Side-chain replacements in a minibinder against an Anaerococcus hydrogenalis protein

An arginine on a strand, directly after another in a loop, marks the binding site on the 4Fe-4S Mo/W bis-MGD-type domain-containing protein of Anaerococcus hydrogenalis. The target sequence may represent one domain of this protein, and the binder has 80 residues.

Target: MKNKELVCIKCPRGCKLFISNIEHPDQLIVEGNQCPRGEQYAVDEIVDPKRTITATIKLISETERRLPIRTDGEIPKKLYKEIVDEINKMKVKAPIKRGQVLVENIKDTGVDLISTKAVRK

Starting binder: MIIEKEKFLEKAKETAKKYKLSDDQLEHMEGVVEANMADGQADPEMARFISNQIVLAVGLGDSDEEDDKIAEEFYEAVLQ

This is the structural model for those sequences.
Amino acid sequence: MKNKELVCIKCPRGCKLFISNIEHPDQLIVEGNQCPRGEQYAVDEIVDPKRTITATIKLISETERRLPIRTDGEIPKKLYKEIVDEINKMKVKAPIKRGQVLVENIKDTGVDLISTKAVRK
Amino acid sequence: MIIEKEKFLEKAKETAKKYKLSDDQLEHMEGVVEANMADGQADPEMARFISNQIVLAVGLGDSDEEDDKIAEEFYEAVLQ
């Protein structure tokens, strides 16, 4: 039986959350929350985890054919397929600056795709 | 159709043998699969993305055309 500890970020209190019964996601046990938002936060993190995506896309340049990119924030895992499908089609042209926004507000997440590398030409 | 992570890794390693990858490249390939198959499964669309990422992120081909051919090899192997 696995347990997980989280710190709630939904309010300034920063409640320590203890989640058990993880192997049965429909019956999670959440302790330590001081408000309903803390319990929901714990359930969401177990049931619908969010993550940063890192990937490599094709690049048109004189020196390189590949560009590393990432999301500049976390996106819900449920949107991962749609976002990776868009990434899989991407090809961009140099010059590229490090941190340059390649796609703004991808799939309405409020998160941008950015380059992690500069390519001058 | 659903591809299990263990099968994906097995087929990817088998396919990679002919490309004579370094230990670092093999570790990187495994990392690409692990990062994109956290739930242990992929459908064919995700399998194609992961296969493309293996080639692009690891740096296997010398041209876009070669990258596409190599990615197709990884994808087809996983579907078997």
């Amino acid at each position: 039986m696995k347990n997980k500890e989280l710190v709630c970020i939904k309010c300034p209190r920063g409640c320590k959350l203890f989640i058990s019964n993880i192997e049965h996601p429909d019956q999670l046990i959440v302790e330590g929350n001081q408000c309903p938002r803390g319990e929901q936060y714990a359930v969401d993190e177990i049931v619908d985890p969010k993550r940063t995506i890192t990937a490599t896309i094709k690049l048109i340049s004189e020196t390189e054919r590949r560009l590393p990119i990432r999301t500049d924030g976390e996106i819900p895992k449920k949107l991962y397929k749609e976002i990776v499908d868009e990434i899989n089609k991407m090809k961009v042209k140099a010059p590229i600056k490090r941190g340059q926004v390649l796609v703004e507000n991808i799939k309405d997440t409020g998160v941008d795709l950015i380059s992690t590398k500069a390519v001058r030409k | 159709m659903i591809i299990e992570k263990e099968k994906f890794l097995e087929k990817a390693k088998e396919t990679a043998k002919k490309y004579k990858l370094s230990d670092d490249q093999l570790e990187h390939m495994e990392g690409v699969v692990e990062a994109n198959m956290a739930d242990g499964q992929a459908d064919p669309e995700m399998a194609r993305f992961i296969s493309n990422q293996i080639v692009l992120a690891v740096g296997l081909g010398d041209s876009d055309e070669e990258d596409d051919k190599i990615a197709e090899e990884f994808y087809e192997a996983v579907l078997q």

That arginine, target R66, joins R65, K58 and K91 in a basic patch facing the acidic helix 4 of the binder. Binder helix 3 lies across target A55, T56, V84, I87 and N88, and the loop before it meets target K77 and K81. All structures and effects on binding are computed, not measured. Each variant is made from, and compared with, the best design so far, called the reference.

Variant 1. V55->I in helix 3 and L60->H in the next loop replace binder residues that only graze target R66. Due to these replacements, the predicted interaction is severely undermined. The complex has no reliable pose, and such marginal contacts do not explain the loss.

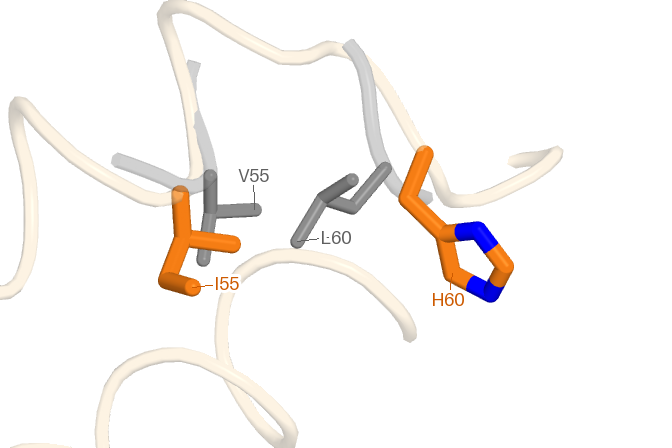
V55->I and L60->H overlaid on the earlier pose, with old side chains gray, new ones orange and no target residue (blue in the close-ups) near enough to draw. Dashes in these pictures mark polar contacts in a single prediction; the discussion ignores those that don't recur across predictions.

Variant 2. M1->P changes the binder's first residue, which has no stable target contact, and E45->I replaces a helix 3 glutamate close to target D85. Applied together, they yield a tighter predicted binder, which becomes the reference. P1 stays off the interface, I45 lightly touches target K81, V84, D85 and N88, and binder L56 gains packing against target R66. Relief of repulsion between the two acids is the probable reason, although neither replacement is tested alone.

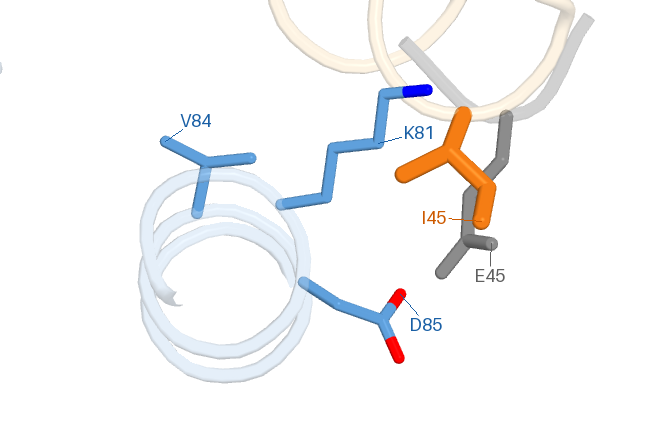
E45->I with target K81, V84 and D85.

Variant 3. I45->L alters that light contact around target V84, and A57->Q enlarges a helix 3 residue that brushes target T56. After these replacements, the binder is predicted to hold the target far more loosely than the reference does. No dependable pose emerges. Glutamine may be too large for the space beside the target strand, but the leucine could also contribute.

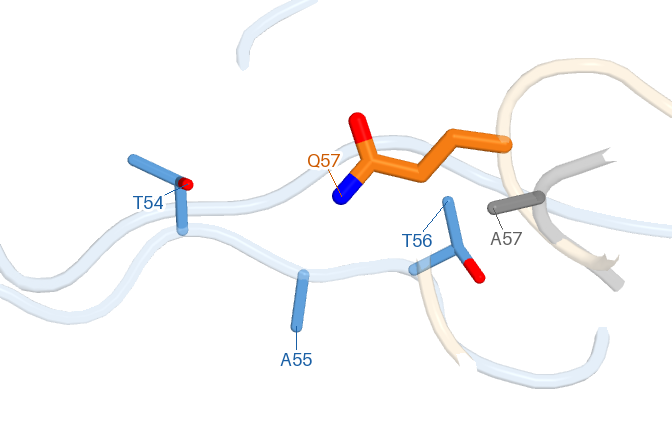
A57->Q with target T54, A55 and T56.

Variant 4. N52->E replaces the helix 3 asparagine that hydrogen-bonds to target N88, and S63->E a loop serine whose backbone bonds to target R65. The pair likely disfavors complex formation, by a wide margin. E52 rests against N88 without the hydrogen bond, while E63 keeps the backbone bond and binder D62 adds its own to R65. Binder F49 loses packing on target I87, and binder L56 on target R66. This suggests that asparagine, whose amide can both donate and accept, helps to seat helix 3.

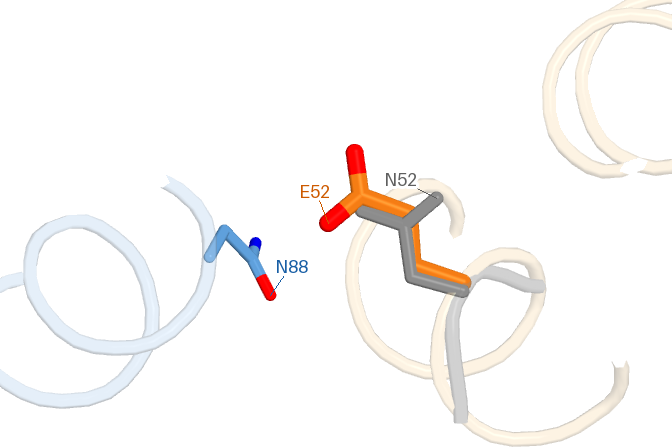
N52->E with target N88.

Variant 5. F49->V shrinks the helix 3 residue packed against target A55, V84, I87 and N88, and S63->W enlarges the serine bonded to target R65. The modelled interaction is greatly weakened as a result, and the binder's placement becomes uncertain. Valine probably cannot fill the largely nonpolar surface that the ring covers, while tryptophan may crowd the loop.

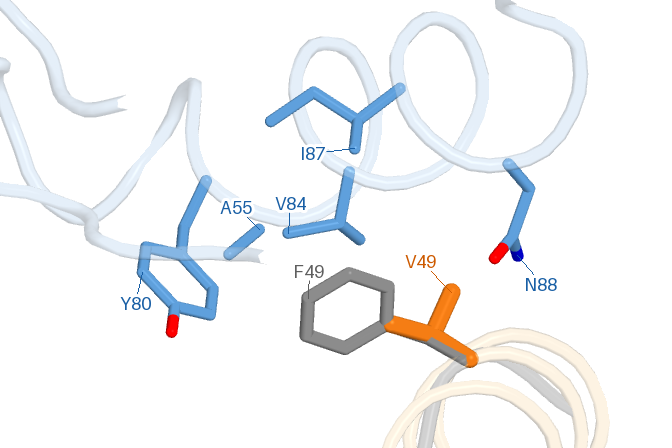
F49->V overlaid on the earlier pose, with target A55, Y80, V84, I87 and N88.

Variant 6. D64->S and D68->K replace helix 4 aspartates, the former salt-bridged to target R65 and K91, the latter to target K58. They yield a much looser predicted binder, with no well-defined pose. Removing one negative charge and reversing another plausibly spoils the match to the basic patch.

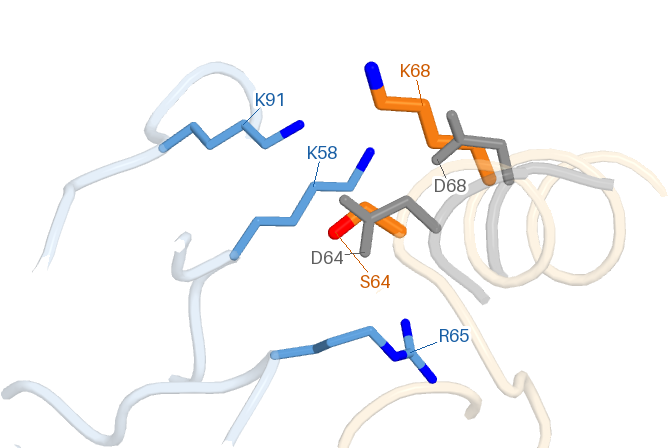
D64->S and D68->K overlaid on the earlier pose, with target K58, R65 and K91.

Variant 7. D43->I replaces a loop aspartate that both packs against target K81 and pairs with its charge, and L60->R changes the leucine at the edge of target R66. Afterward, the computed hold on the target is far weaker than that of the reference, and the pose is unresolved. Isoleucine cannot form the salt bridge, and arginine brings positive charge to an already basic region, so either could be responsible.

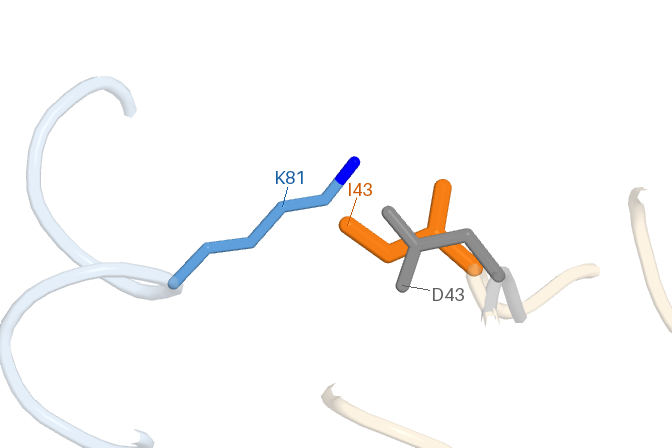
D43->I overlaid on the earlier pose, with target K81.

Variant 8. I45->E returns the starting glutamate to the position near target D85. L56->I alters a helix 3 leucine that packs against target T56, I57, K58 and R66 and bonds to R66 through its backbone. The combination is expected to strongly disfavor complex formation, and it gives no trustworthy pose. Repulsion presumably returns, but the starting binder docks with E45, so suspicion also falls on the altered shape at position 56.

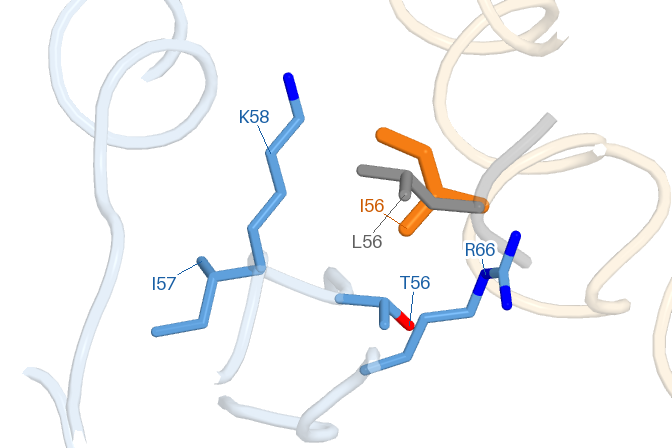
L56->I with target T56, I57, K58 and R66.

Variant 9. D39->Q replaces the loop aspartate salt-bridged to target K77, and V55->Q the valine that skims target R66. Due to these replacements, the predicted interaction is sharply reduced, leaving no settled pose. The loss of charge opposite K77 is a reasonable explanation, though a polar residue at position 55 might also disturb the binder's own packing.

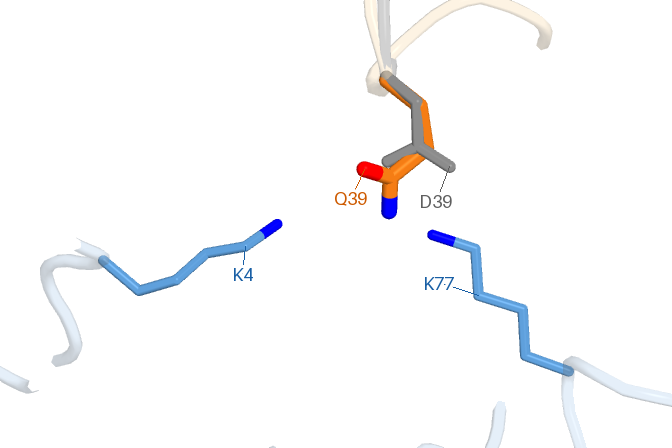
D39->Q overlaid on the earlier pose, with target K4 and K77.

Variant 10. F49->H changes the ring lying on target V84 and I87, and G61->Q the loop glycine whose backbone bonds to target R65 and R66. Applied to the reference, they yield a far weaker binder in the prediction, with no reliable placement. Histidine is smaller and more polar than this surface appears to prefer, and the loop may need a backbone conformation that glycine adopts most easily.

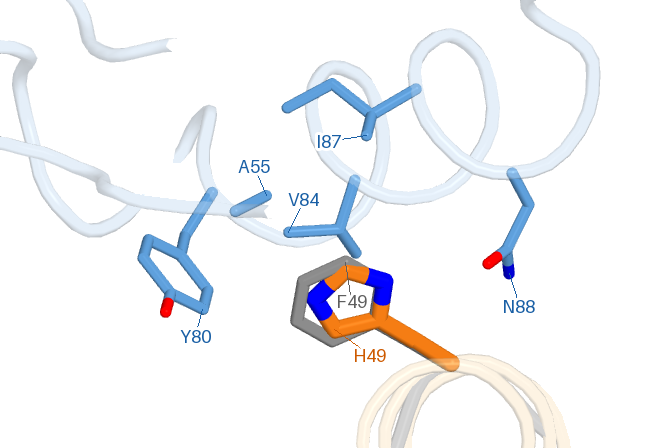
F49->H overlaid on the earlier pose, with target A55, Y80, V84, I87 and N88.

Variant 11. L56->E and A57->D put acids in place of the leucine packed along target T56 to K58 and the alanine beside target T56. After both, the binder is expected to grip the target much more loosely than the reference does. Its pose is indeterminate. Despite the nearby target K58 and R66, this stretch seems to call for close nonpolar fit, and partly burying carboxylates would be costly.

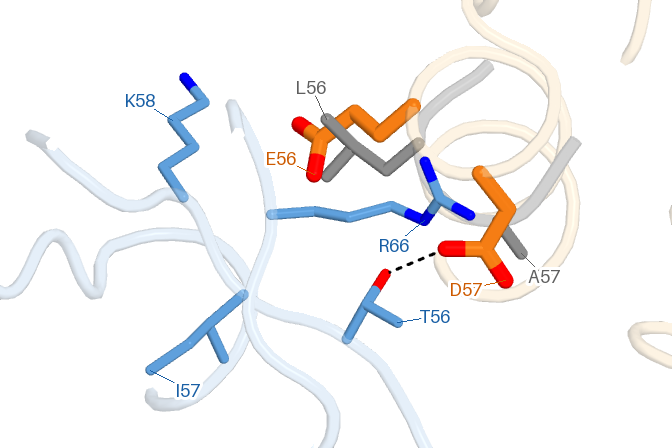
L56->E and A57->D with target T56, I57, K58 and R66.

Variant 12. M46->F replaces a helix 3 methionine packed against target K81 and V84, and L56->I again alters the leucine on target T56, I57, K58 and R66. These replacements likely hinder complex formation severely, and no credible pose results. L56->I now accompanies a large loss with different partners, hinting that branching next to the backbone fits poorly here. A rigid ring may also be a poor substitute for flexible methionine.

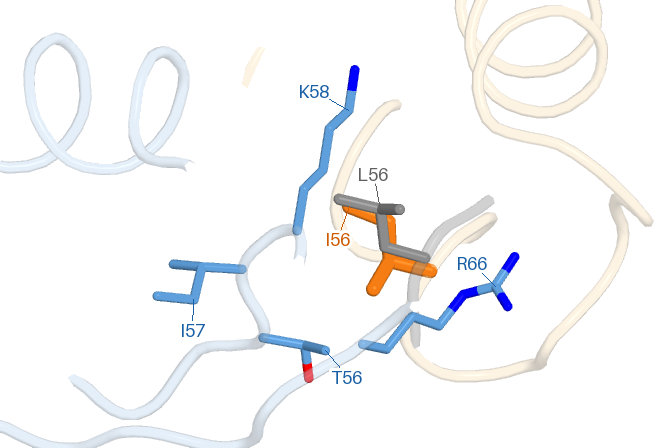
L56->I with target T56, I57, K58 and R66.

Variant 13. N52->D changes the hydrogen-bond partner of target N88, and L56->Y enlarges the leucine next to target I57 and R66. The computed interaction is heavily undermined, and the pose is uncertain. Aspartate, like glutamate in variant 4, lacks the amide donor, while tyrosine may exceed the space that leucine occupies.

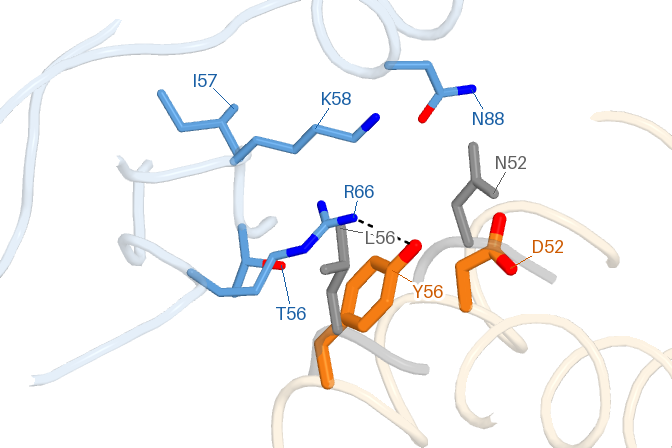
N52->D and L56->Y with target T56, I57, K58, R66 and N88.

Variant 14. D64->Y and D67->A remove the helix 4 aspartates that bridge to target R65 and K91 and to target R65 and R66, respectively. They produce a much looser predicted binder that lacks a dependable pose. As in variant 6, the likely cause is lost charge complementarity, here leaving both arginines without their salt bridges.

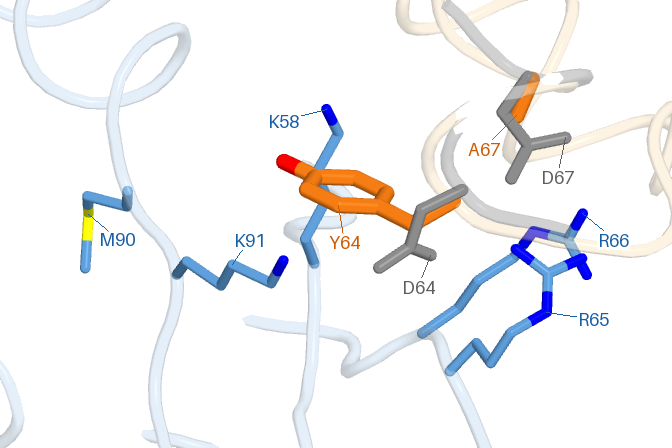
D64->Y and D67->A overlaid on the earlier pose, with target K58, R65, R66, M90 and K91.

Variant 15. D39->A removes the carboxylate paired with target K77, and A57->Y puts a large ring where alanine brushes target T56. With these replacements, the modelled binder holds on far less tightly than the reference and finds no clear pose. The result fits both a need for charge at position 39 and limited room at position 57, without separating them.

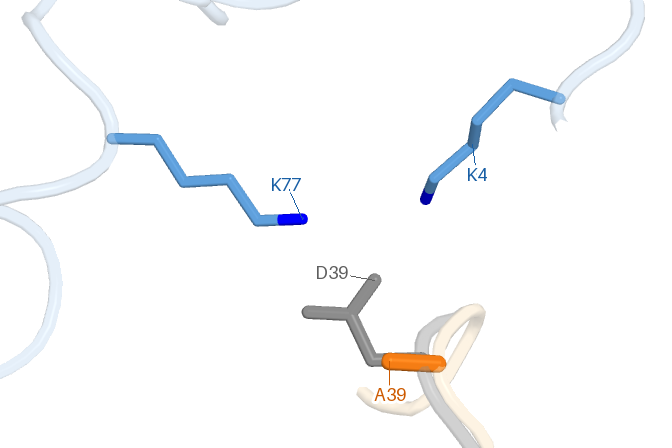
D39->A overlaid on the earlier pose, with target K4 and K77.

Variant 16. E34->N in helix 2 and A38->E in the following loop replace binder residues with no stable target contact. The pair likely favors complex formation, and this variant becomes the reference. N34 stays off the interface, whereas E38 forms salt bridges with target R51 and K77. These added charge pairs probably account for the gain, though an indirect effect of N34 cannot be excluded.

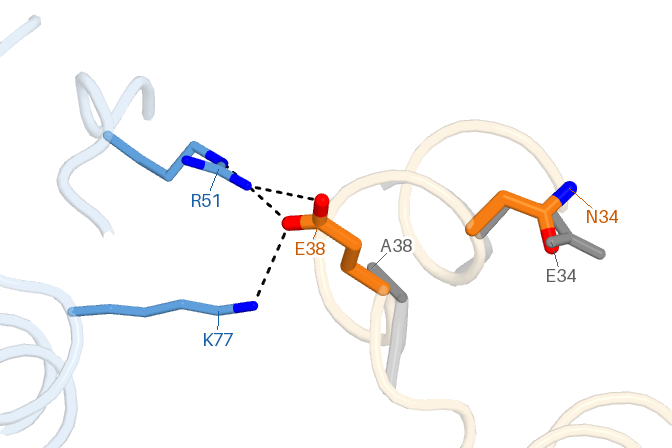
A38->E and E34->N with target R51 and K77.

Variant 17. D64->T replaces the aspartate bridging target R65 and K91, and D67->E lengthens the one bridging target R65 and R66. Due to these replacements, the predicted interaction is greatly weakened. E67 keeps its salt bridges, but T64 only grazes target K58 and R65. Farther away, binder D43 and M46 lose packing on target K81, and binder F49 on target N88. The missing charge at position 64 is the more likely cause, perhaps letting the whole binder shift.

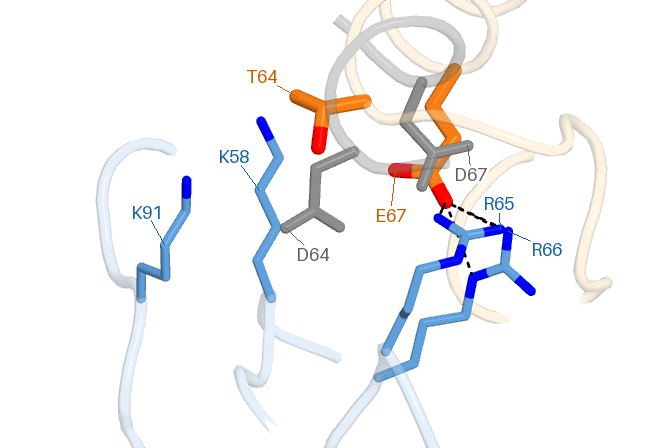
D64->T and D67->E with target K58, R65, R66 and K91.

Variant 18. D43->G removes the side chain paired with target K81, and F49->I replaces the ring on target A55, V84, I87 and N88. Together they yield a far looser predicted binder, with no convincing pose. Besides the lost salt bridge, isoleucine probably covers too little of the surface under the ring, so hydrophobicity alone may not suffice there.

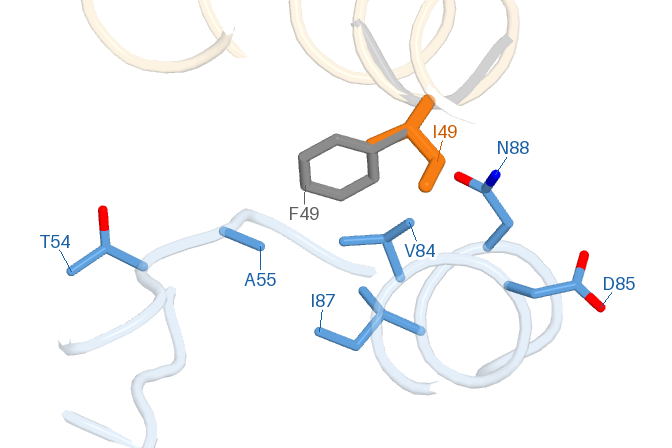
F49->I overlaid on the earlier pose, with target T54, A55, V84, D85, I87 and N88.

The best design overall is variant 16, which carries M1->P, E34->N, A38->E and E45->I. It is predicted to bind far better than the starting design, with a confidently modelled interface in which binder I45 packs against target K81.

Final binder: PIIEKEKFLEKAKETAKKYKLSDDQLEHMEGVVNANMEDGQADPIMARFISNQIVLAVGLGDSDEEDDKIAEEFYEAVLQ

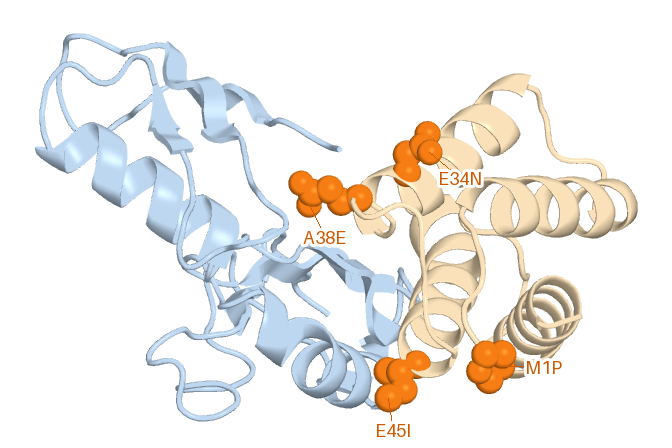
The whole final complex, with the target pale blue, the binder pale orange and side chains that differ from the start as orange spheres.

The predictions favor a binder with a closely fitted, mostly nonpolar helix flanked by acids, although paired replacements make each position's role an inference. On binder helix 3, they favor phenylalanine at 49 over target V84 and I87, leucine at 56 along target T56 to K58, and an amide at 52 for target N88. I45 and M46 pack against target K81, Q53 bonds to the backbone of target T56, and position 57 appears best kept small.

On one flank, binder E38, D39 and D43 supply negative charge to target R51, K77 and K81. On the other, binder D64, D67 and D68 meet target K58, R65, R66 and K91, while the backbone at G61 and S63 bonds to the arginines. The predictions argue against neutralizing or reversing these acids, placing an acid beside target D85, reshaping binder F49 or L56, or adding bulk at positions 57, 61 and 63.